# Minibinder swaps against peptidyl-tRNA hydrolase

The target is peptidyl-tRNA hydrolase from Formicidae.

Target sequence: MKCQNKKNGKRRGNNKFKGLNKLLNRKKLKRNSKWEIIYNEQSGKFRFVKKQNKKNVELNEYVFYSVLNTEIVIEFGLAAKTITHGILALHNKLAANQVKNPYIVQWRNSGANIIVLQGYNHRHLKHLEKEAKFTALGRHALYHQRYQNYQMLVLTVFGRKEEIEDIFDGMKRL

Starting binder sequence: SDEELEVFKRDGKWVAVLRFRPVGQSFTLEKAVDTKDQAFDQAFFHTIIANIITEIVRNQAAEQ

Co-folded model of the target and the binder:
């Protein structure tokens, strides 16, 4: 008879295991994406392995657009950091929203597509933000924390690609 | 070409590591956090960061 998983022990039914319940929900989301989690007992490591099944239906319906203020953010490292902060901020806000979470789940399951674009300056990004107001499922403007003039560093927009892509028509990829 | 994403315990901390190689350029994202739950969250965030870096690197390569 195999030994039962110890989580194994005497921790069940305790309030400190509520964080584990959250983690299990996040693992379920990861398992519905392109990753599976495998535990290697000998090394003590969890490995994330890409799912093999590429024949499944996938639709590229939802997308994050990230528009970088290239007047200000010109280094590769700072650009990557700034874009990442914007995307994570919007993603986490939408994922926590009960109404909008299903769209984030669909985005993860359909390839987690991100498009990164060159924005000219703060005024250009502000214009795009206004254009996205009624068609996007979410938007987030990341500003310089200590800059007195409050320049927008990156605009992040999430939504159904067909509904928002026209906002970005003709823009150059970063 | 292949991504390697791992979570493990090291020196009393939990570590999430993602290694990936877009267009032949190697990147490693590594962060140590206090709890296992935090490390699994960080591993997921690493995949988002890697997608962003890969998009930028691919677009730059296409301009050459």
């Amino acid at each position: 008879m195999k030994c039962q998983n110890k989580k194994n022990g005497k921790r069940r039914g305790n309030n400190k295991f509520k964080g584990l319940n959250k983690l299990l929900n996040r693992k379920k989301l990861k398992r519905n994406s392109k990753w599976e989690i495998i535990y290697n007992e000998q090394s003590g490591k969890f490995r994330f392995v890409k799912k093999q099944n590429k024949k499944n239906v996938e639709l590229n319906e939802y997308v994050f657009y990230s528009v970088l203020n290239t007047e200000i953010v010109i280094e590769f490292g700072l650009a990557a950091k700034t874009i990442t902060h914007g995307i994570l901020a919007l993603h986490n806000k939408l994922a926590a929203n009960q109404v909008k979470n299903p769209y984030i789940v669909q985005w993860r399951n359909s390839g987690a597509n991100i498009i990164v674009l060159q924005g000219y300056n703060h005024r250009h990004l502000k214009h795009l933000e206004k254009e996205a107001k009624f068609t996007a499922l979410g938007r987030h403007a990341l500003y310089h924390q200590r800059y007195q003039n409050y320049q927008m560093l990156v605009l992040t927009v999430f939504g159904r690609k067909e509904e928002i892509e026209d906002i970005f028509d003709g823009m150059k990829r970063l | 070409s292949d991504e390697e994403l791992e979570v493990f315990k090291r020196d009393g901390k939990w570590v999430a590591v993602l290694r990936f190689r877009p267009v032949g350029q190697s990147f490693t994202l590594e962060k140590a956090v206090d709890t296992k739950d935090q490390a699994f969250d960080q591993a997921f965030f690493h995949t988002i960061i890697a997608n962003i870096i890969t998009e930028i690197v691919r677009n730059q390569a296409a301009e050459q």

All structures here are computed, and each effect on binding is predicted by scoring them, not measured.

## Candidate 1: I52V

The swap I52V, in the binder's helix, is far superior to the starting design by the score and becomes the current lead. The starting binder cannot be placed reliably on the target, whereas this candidate settles with Val52 against target Ile83. Valine keeps isoleucine's branched, hydrophobic character with one carbon fewer. The smaller side chain may let the helix seat more closely, although there are no dependable earlier contacts to compare.

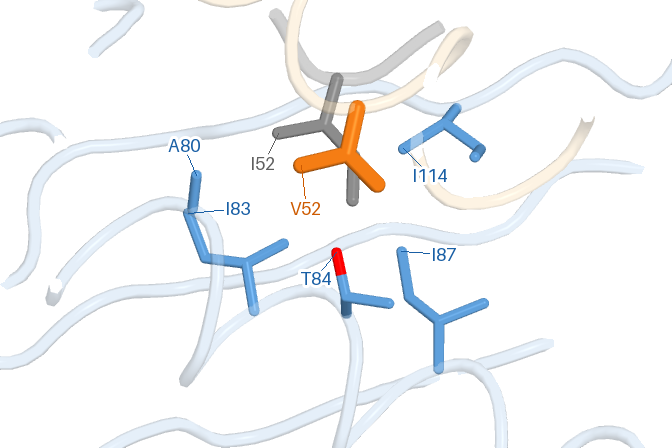
I52V near target Ala80, Ile83, Thr84 and Ile87, with the old side chain in gray, the new one in orange and target residues in blue. Throughout, dashed lines are the polar contacts of just the one model drawn; only those that persist from model to model count as bonds in the text.

## Candidate 2: Q60M

With Q60M, farther along the helix, the design is inferior by the score, and the current lead keeps its glutamine. Gln60 grazes target Phe76 and Leu174, while Met60 only brushes Phe76. The more hydrophobic side chain therefore finds no firmer packing. Elsewhere, binder Asp37 gains a salt bridge to target Arg26 and binder Ile48 meets target Trp107, so the contacts do not fully explain the decline.

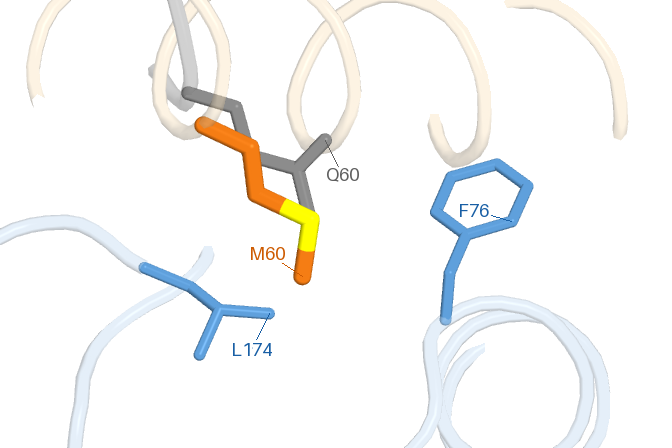
Q60M beside target Phe76 and Leu174.

## Candidate 3: F45V

F45V replaces an aromatic ring in the middle of the helix, and the result is superior by the score by a wide margin. It becomes the current lead. Both Phe45 and Val45 rest against target Leu88, but the binder shifts, bringing its Ile48 onto target Ile87 and its Ile53 onto target Phe76. The benefit plausibly lies in these neighbors, since a compact residue at position 45 may leave room for more of the helix to reach the hydrophobic surface.

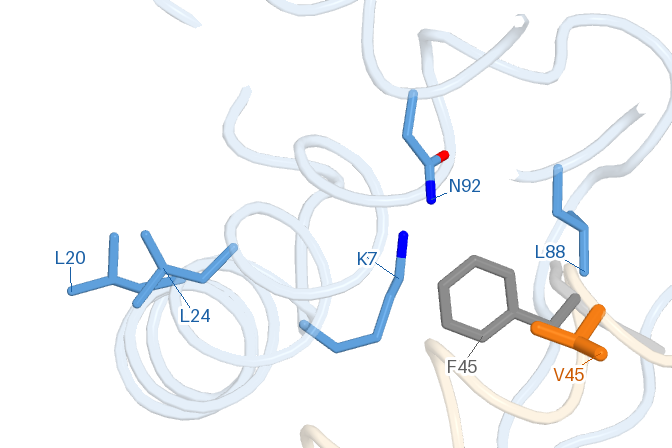
F45V with target Leu20, Leu24, Leu88 and Asn92.

## Candidate 4: E63R

Reversing a charge near the end of the helix with E63R gives a candidate that is superior by the score, and the swap is carried forward. Glu63 makes only glancing contact with target Arg173. Arg63 forms hydrogen bonds to the backbone of Arg173 and Leu174, the last residues of the target chain. Arginine's long side chain ends in hydrogen-bond donors that suit backbone oxygens, which a charged glutamate cannot offer, and this probably accounts for the gain.

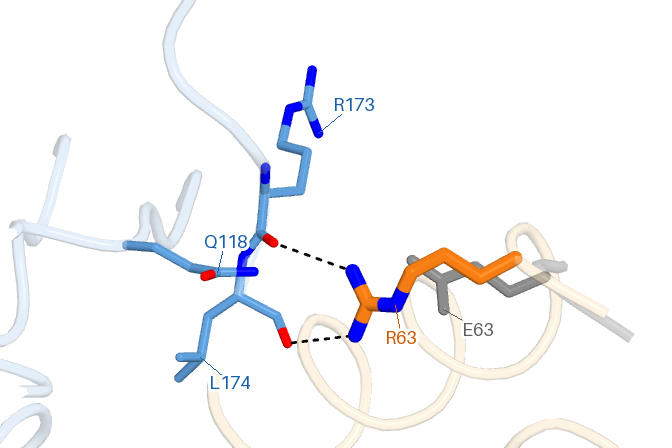
E63R alongside target Gln118, Arg173 and Leu174.

## Candidate 5: F8Q, V45W and I49Q

This candidate combines F8Q in the first strand with V45W and I49Q in the helix. By the score it is far inferior, and none of the swaps is kept. Phe8 lies against target Lys45, but Gln8 has no consistent partner. Trp45 retains target Leu88 and spreads onto Lys81, Thr84 and His85, while Gln49 meets target Thr84 as Ile49 does.

The binder also moves. Its Glu3 and Glu4 gain contacts with target Lys50 and Val49, respectively, but its Glu6 loses a salt bridge to target Lys45. Binder Val7 loses both a backbone hydrogen bond to target Phe46 and its packing against Phe48. The disturbed strand pairing may outweigh the tryptophan's wider reach, though no single swap can be blamed.

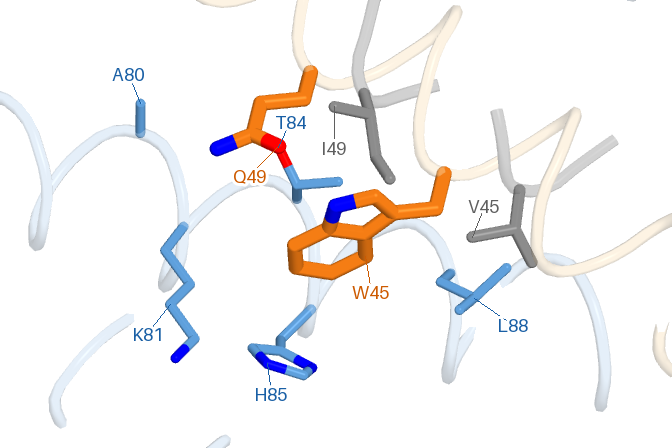
V45W and I49Q near target Lys81, Thr84, His85 and Leu88, with the old binder overlaid on the new pose.

## Candidate 6: I49E

On its own, I49E is markedly inferior by the score, so the current lead stands. Glu49 still lies against target Thr84, as Ile49 does, but the binder as a whole adopts a different pose. A charge beside the helix's hydrophobic face may be hard to accommodate in this sequence context. The local contact alone does not account for so large a drop.

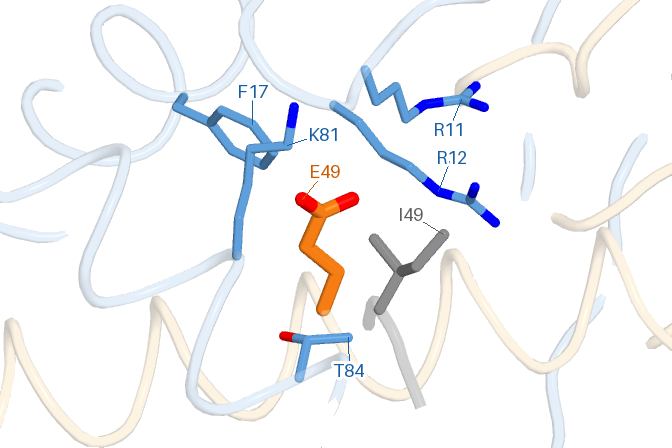
I49E with target Arg11, Arg12, Phe17, Lys81 and Thr84, the old binder superimposed on the new pose.

## Candidate 7: E3L, L5F and D37T

Here E3L in the opening loop joins L5F in the first strand and D37T in the helix. The combination proves far inferior by the score and is dropped. In the current lead, Glu3 forms a salt bridge with target Lys50, and Asp37 just reaches target Leu23. Binder Leu5 sits against target Trp35 and Phe48 and shares a backbone hydrogen bond with Phe48.

The candidate has no reliable placement, so its new contacts cannot be read. Leucine cannot keep the salt bridge, and phenylalanine may crowd the target's aromatic rings, but these effects are not separated.

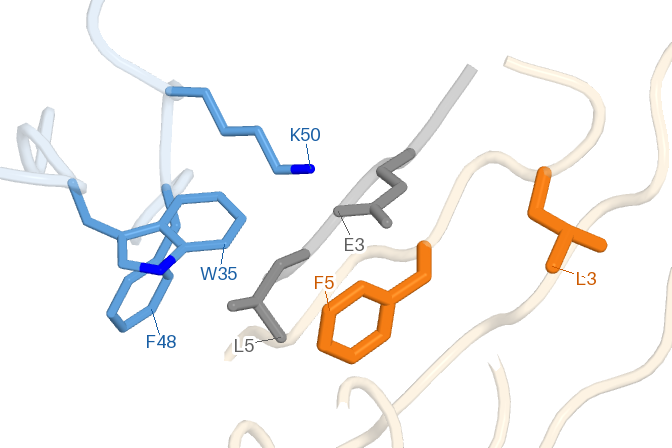
L5F and E3L near target Trp35, Phe48 and Lys50, with the variant placed on the earlier design's pose.

## Candidate 8: K31E

K31E, in the third strand, leaves the score essentially level and is not adopted. Lys31 has no lasting contact with the target, and Glu31 only skims target Lys18. The pose shifts, adding a salt bridge from binder Asp37 to target Arg26 and bringing binder Phe44 and Val45 against target Leu24. These additions bring no clear benefit, and the tolerance for either charge suggests that position 31 is peripheral.

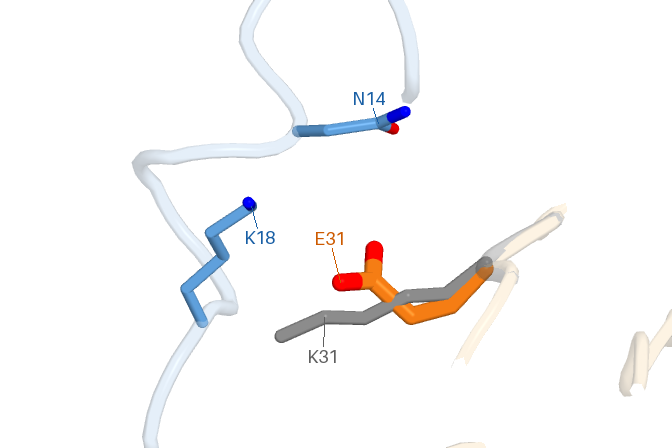
K31E near target Asn14 and Lys18, with the old binder aligned to the new pose.

## Candidate 9: L5V, F8Y and E55V

Taken together, the strand swaps L5V and F8Y and the helix swap E55V are inferior by the score, leaving the current lead unchanged. Val5 gives up leucine's contacts with target Trp35 and Phe48 and merely grazes Lys18. Tyr8 does not maintain phenylalanine's contact with target Lys45. Val55 stays against target Val116 but cannot form glutamate's salt bridge to Arg173.

As the binder shifts, its Asn51 reaches target Ile114. However, the salt bridges from binder Glu3 and Glu6 disappear, as does the backbone bond from binder Val7 to target Phe46. Loosening of the first strand is again a likely cost, with each swap's share unresolved.

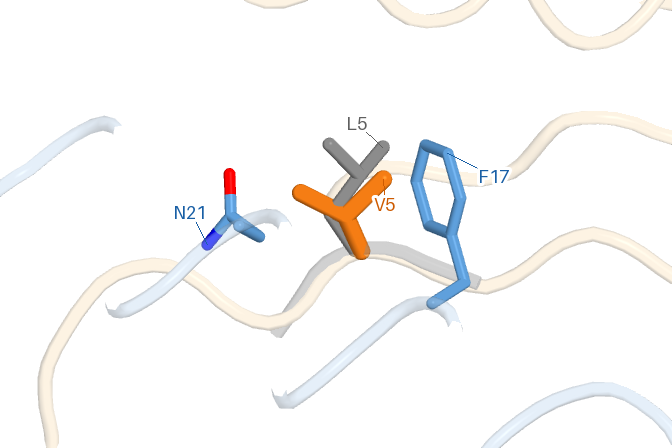
L5V beside target Phe17 and Asn21, with the old binder overlaid on the new pose.

## Candidate 10: T47D, I49E and Q60R

T47D, I49E and Q60R put three charged residues on the helix. The candidate is superior by the score, and all three pass into the current lead. Asp47 keeps threonine's contact with target Trp35 and adds a salt bridge to Lys34. Glu49 remains against target Thr84 and pairs with Lys81. Arg60 lies against target Phe76, whereas Gln60 only brushes Leu174. Meanwhile, binder Glu55 loses its packing against target Val116 and its salt bridge to Arg173.

The two new acids appear to complement lysines bordering the hydrophobic surface, but the gain belongs to the set. I49E alone is far inferior in candidate 6, where the Lys81 bridge is absent, so its effect seems to depend on the accompanying swaps.

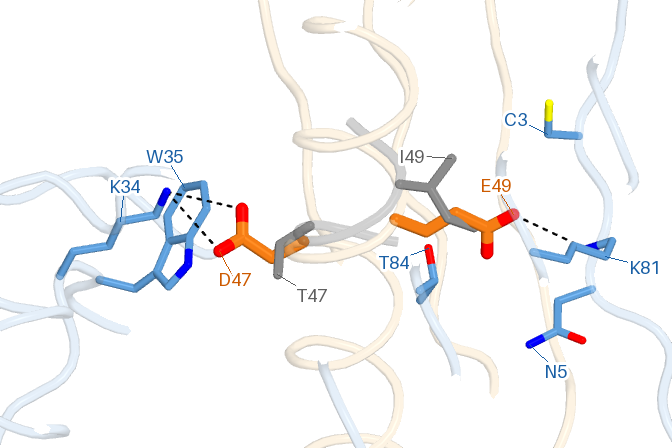
I49E and T47D with target Lys34, Trp35, Lys81 and Thr84.

## Candidate 11: F27D

The third-strand swap F27D comes out inferior by the score and is set aside. Phe27 rests against target Phe76, while Asp27 makes no sustained contact. A short, charged side chain is a poor substitute for one aromatic ring meeting another. The result suggests that this strand helps the helix cover Phe76.

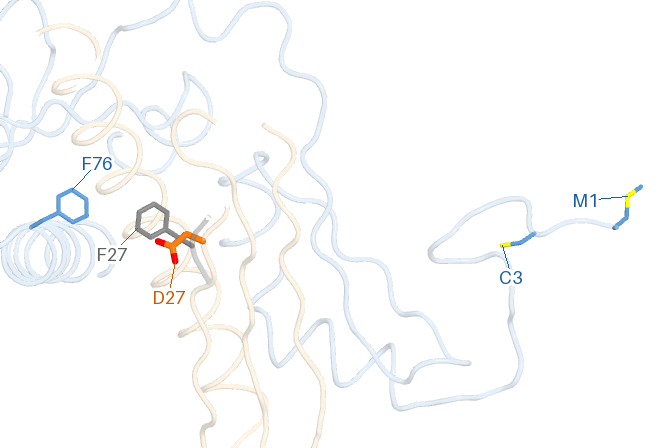
F27D near target Met1, Cys3 and Phe76.

## Candidate 12: E49R, E55R and N59I

With E49R, E55R and N59I, all in the helix, the design is greatly inferior by the score, and the current lead is retained. Before the swaps, Glu49 pairs with target Lys81 and contacts Thr84, Glu55 lightly touches target Ile114 and Val116, and Asn59 lies against target Arg173 and Leu174. Afterward, no dependable pose emerges. The new arginines could be repelled by target Lys81 and Arg173, but a cost from the isoleucine cannot be excluded.

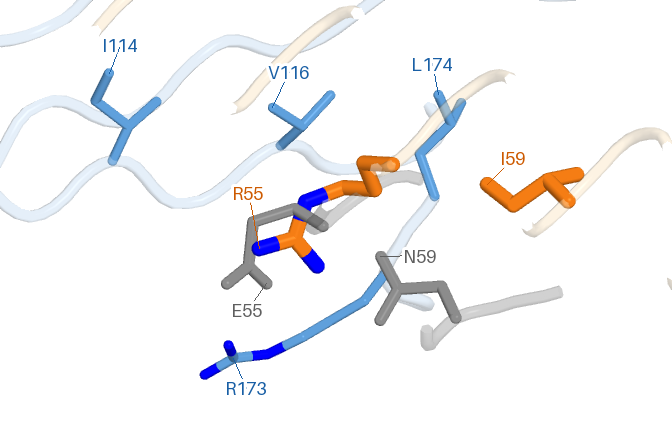
E55R and N59I with target Ile114, Val116, Arg173 and Leu174.

## Candidate 13: E55T

By the score, E55T is on a par with the current lead, which keeps Glu55. The glutamate only grazes target Ile114 and Val116, whereas Thr55 sits against Val116. Threonine's methyl group suits that hydrophobic neighbor, yet the closer contact brings no evident advantage. A negative charge does not seem necessary here.

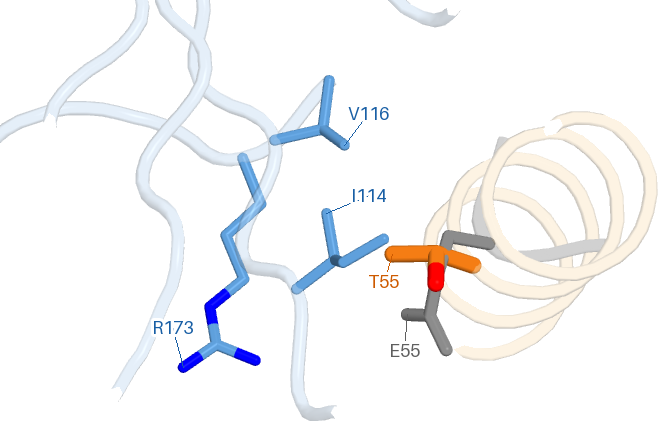
E55T beside target Ile114, Val116 and Arg173.

## Candidate 14: R60V

R60V makes the design far inferior by the score, so the arginine stays. Arg60 lies against target Phe76, but Val60 manages only a faint contact with Leu174. The binder shifts, and its Ser1 and Glu3 gain contacts with target Lys50 while its Glu4 pairs with target Arg47. In exchange, binder Glu6, Phe27 and Ala43 lose their respective contacts with target Lys45, Phe76 and Phe48.

Valine is short and less favorable in helices, and either property may matter. Since methionine also makes little contact in candidate 2, length alone seems insufficient, and arginine's flat, charged tip may particularly suit the Phe76 ring.

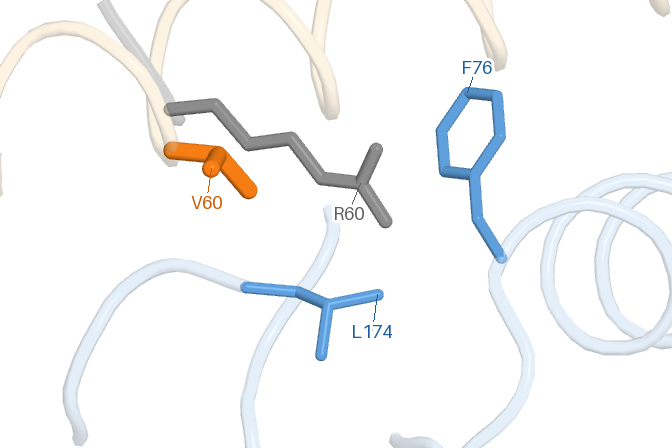
R60V with target Phe76 and Leu174.

## Candidate 15: E55D

Shortening an acidic side chain with E55D yields a candidate far inferior by the score, and it is discarded. Glu55 has only marginal contact with target Ile114 and Val116, yet with Asp55 the binder has no reliable placement. The contacts do not explain this. Aspartate's low helix propensity, or a charge held closer to hydrophobic residues, might contribute. Shortness alone is unlikely to be the cause, because threonine is tolerated.

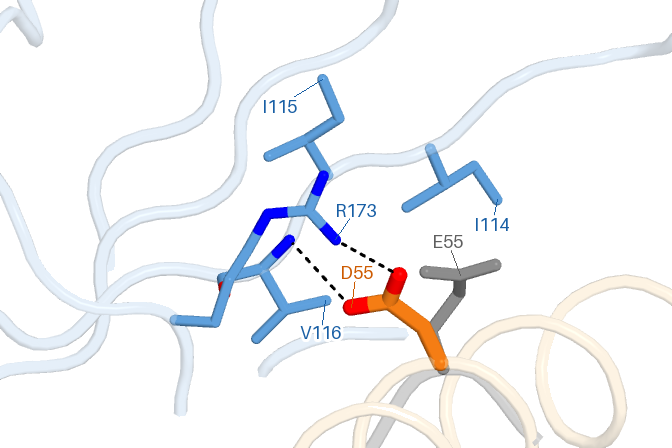
E55D near target Ile114, Ile115, Val116 and Arg173.

## Candidate 16: K36L

K36L, at the start of the helix, scores about the same as the current lead and is not carried forward. Lys36 and Leu36 both rest against target Phe46, which suggests that the hydrocarbon portion of either side chain can do the job. Binder Asp37 and Asp41 gain salt bridges to target Lys27, and binder Phe40 meets target Leu23, without a clear net benefit.

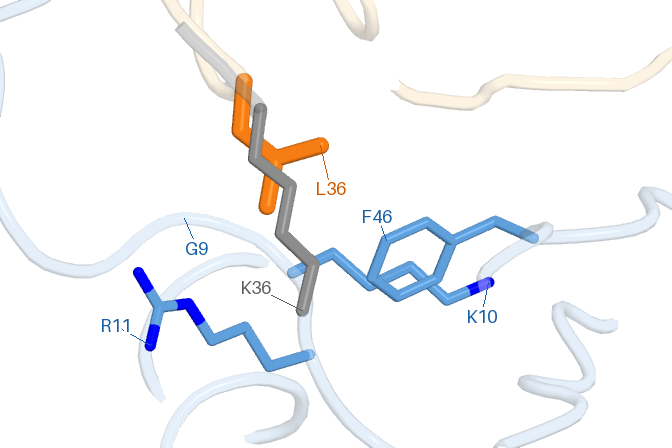
K36L with target Gly9, Lys10, Arg11 and Phe46.

## The resulting design

Candidate 10 is the best overall and is far superior to the start by the score, with a confidently predicted interface. It carries F45V, T47D, I49E, I52V, Q60R and E63R.

Final binder sequence: SDEELEVFKRDGKWVAVLRFRPVGQSFTLEKAVDTKDQAFDQAFVHDIEANVITEIVRNRAARQ

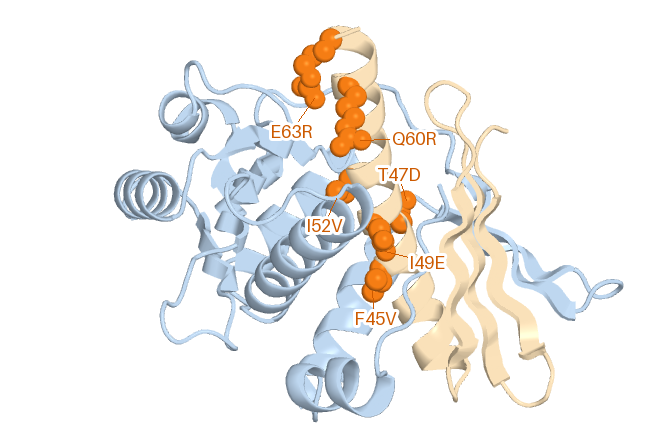
The final complex, with the target in pale blue, the binder in pale orange and side chains that differ from the start as orange spheres.

## What this target wants from a binder

The predictions favor a helix with a closely fitting hydrophobic face. Compact valines at binder positions 45 and 52 meet target Leu88 and the Ala80 and Ile83 pair, respectively, with binder Phe44 and Ile48 covering the adjoining surface. Target Phe76 gathers binder Ile53, Ile56 and Val57, along with an aromatic ring at position 27 and an arginine at 60.

Around this core, the favored design has acids at binder positions 47 and 49 facing target Lys34 and Lys81, an arrangement supported only as a set with Arg60. A long hydrogen-bond donor at position 63 suits the target's terminal backbone. In the binder's first strand, Leu5 and Val7 pair with the backbone of target Phe48 and Phe46, while Glu6 and Phe8 engage target Lys45 and nearby Glu3 reaches target Lys50.

The predictions argue against disturbing that strand, enlarging positions 45 or 52, or placing aspartate at 27 or 55 or valine at 60. They tolerate glutamate at 31, leucine at 36 and threonine at 55. Added contacts with the target stretch from Leu23 to Lys27 bring no clear gain in predicted binding, so the priority is to keep the helix seated and the strand paired.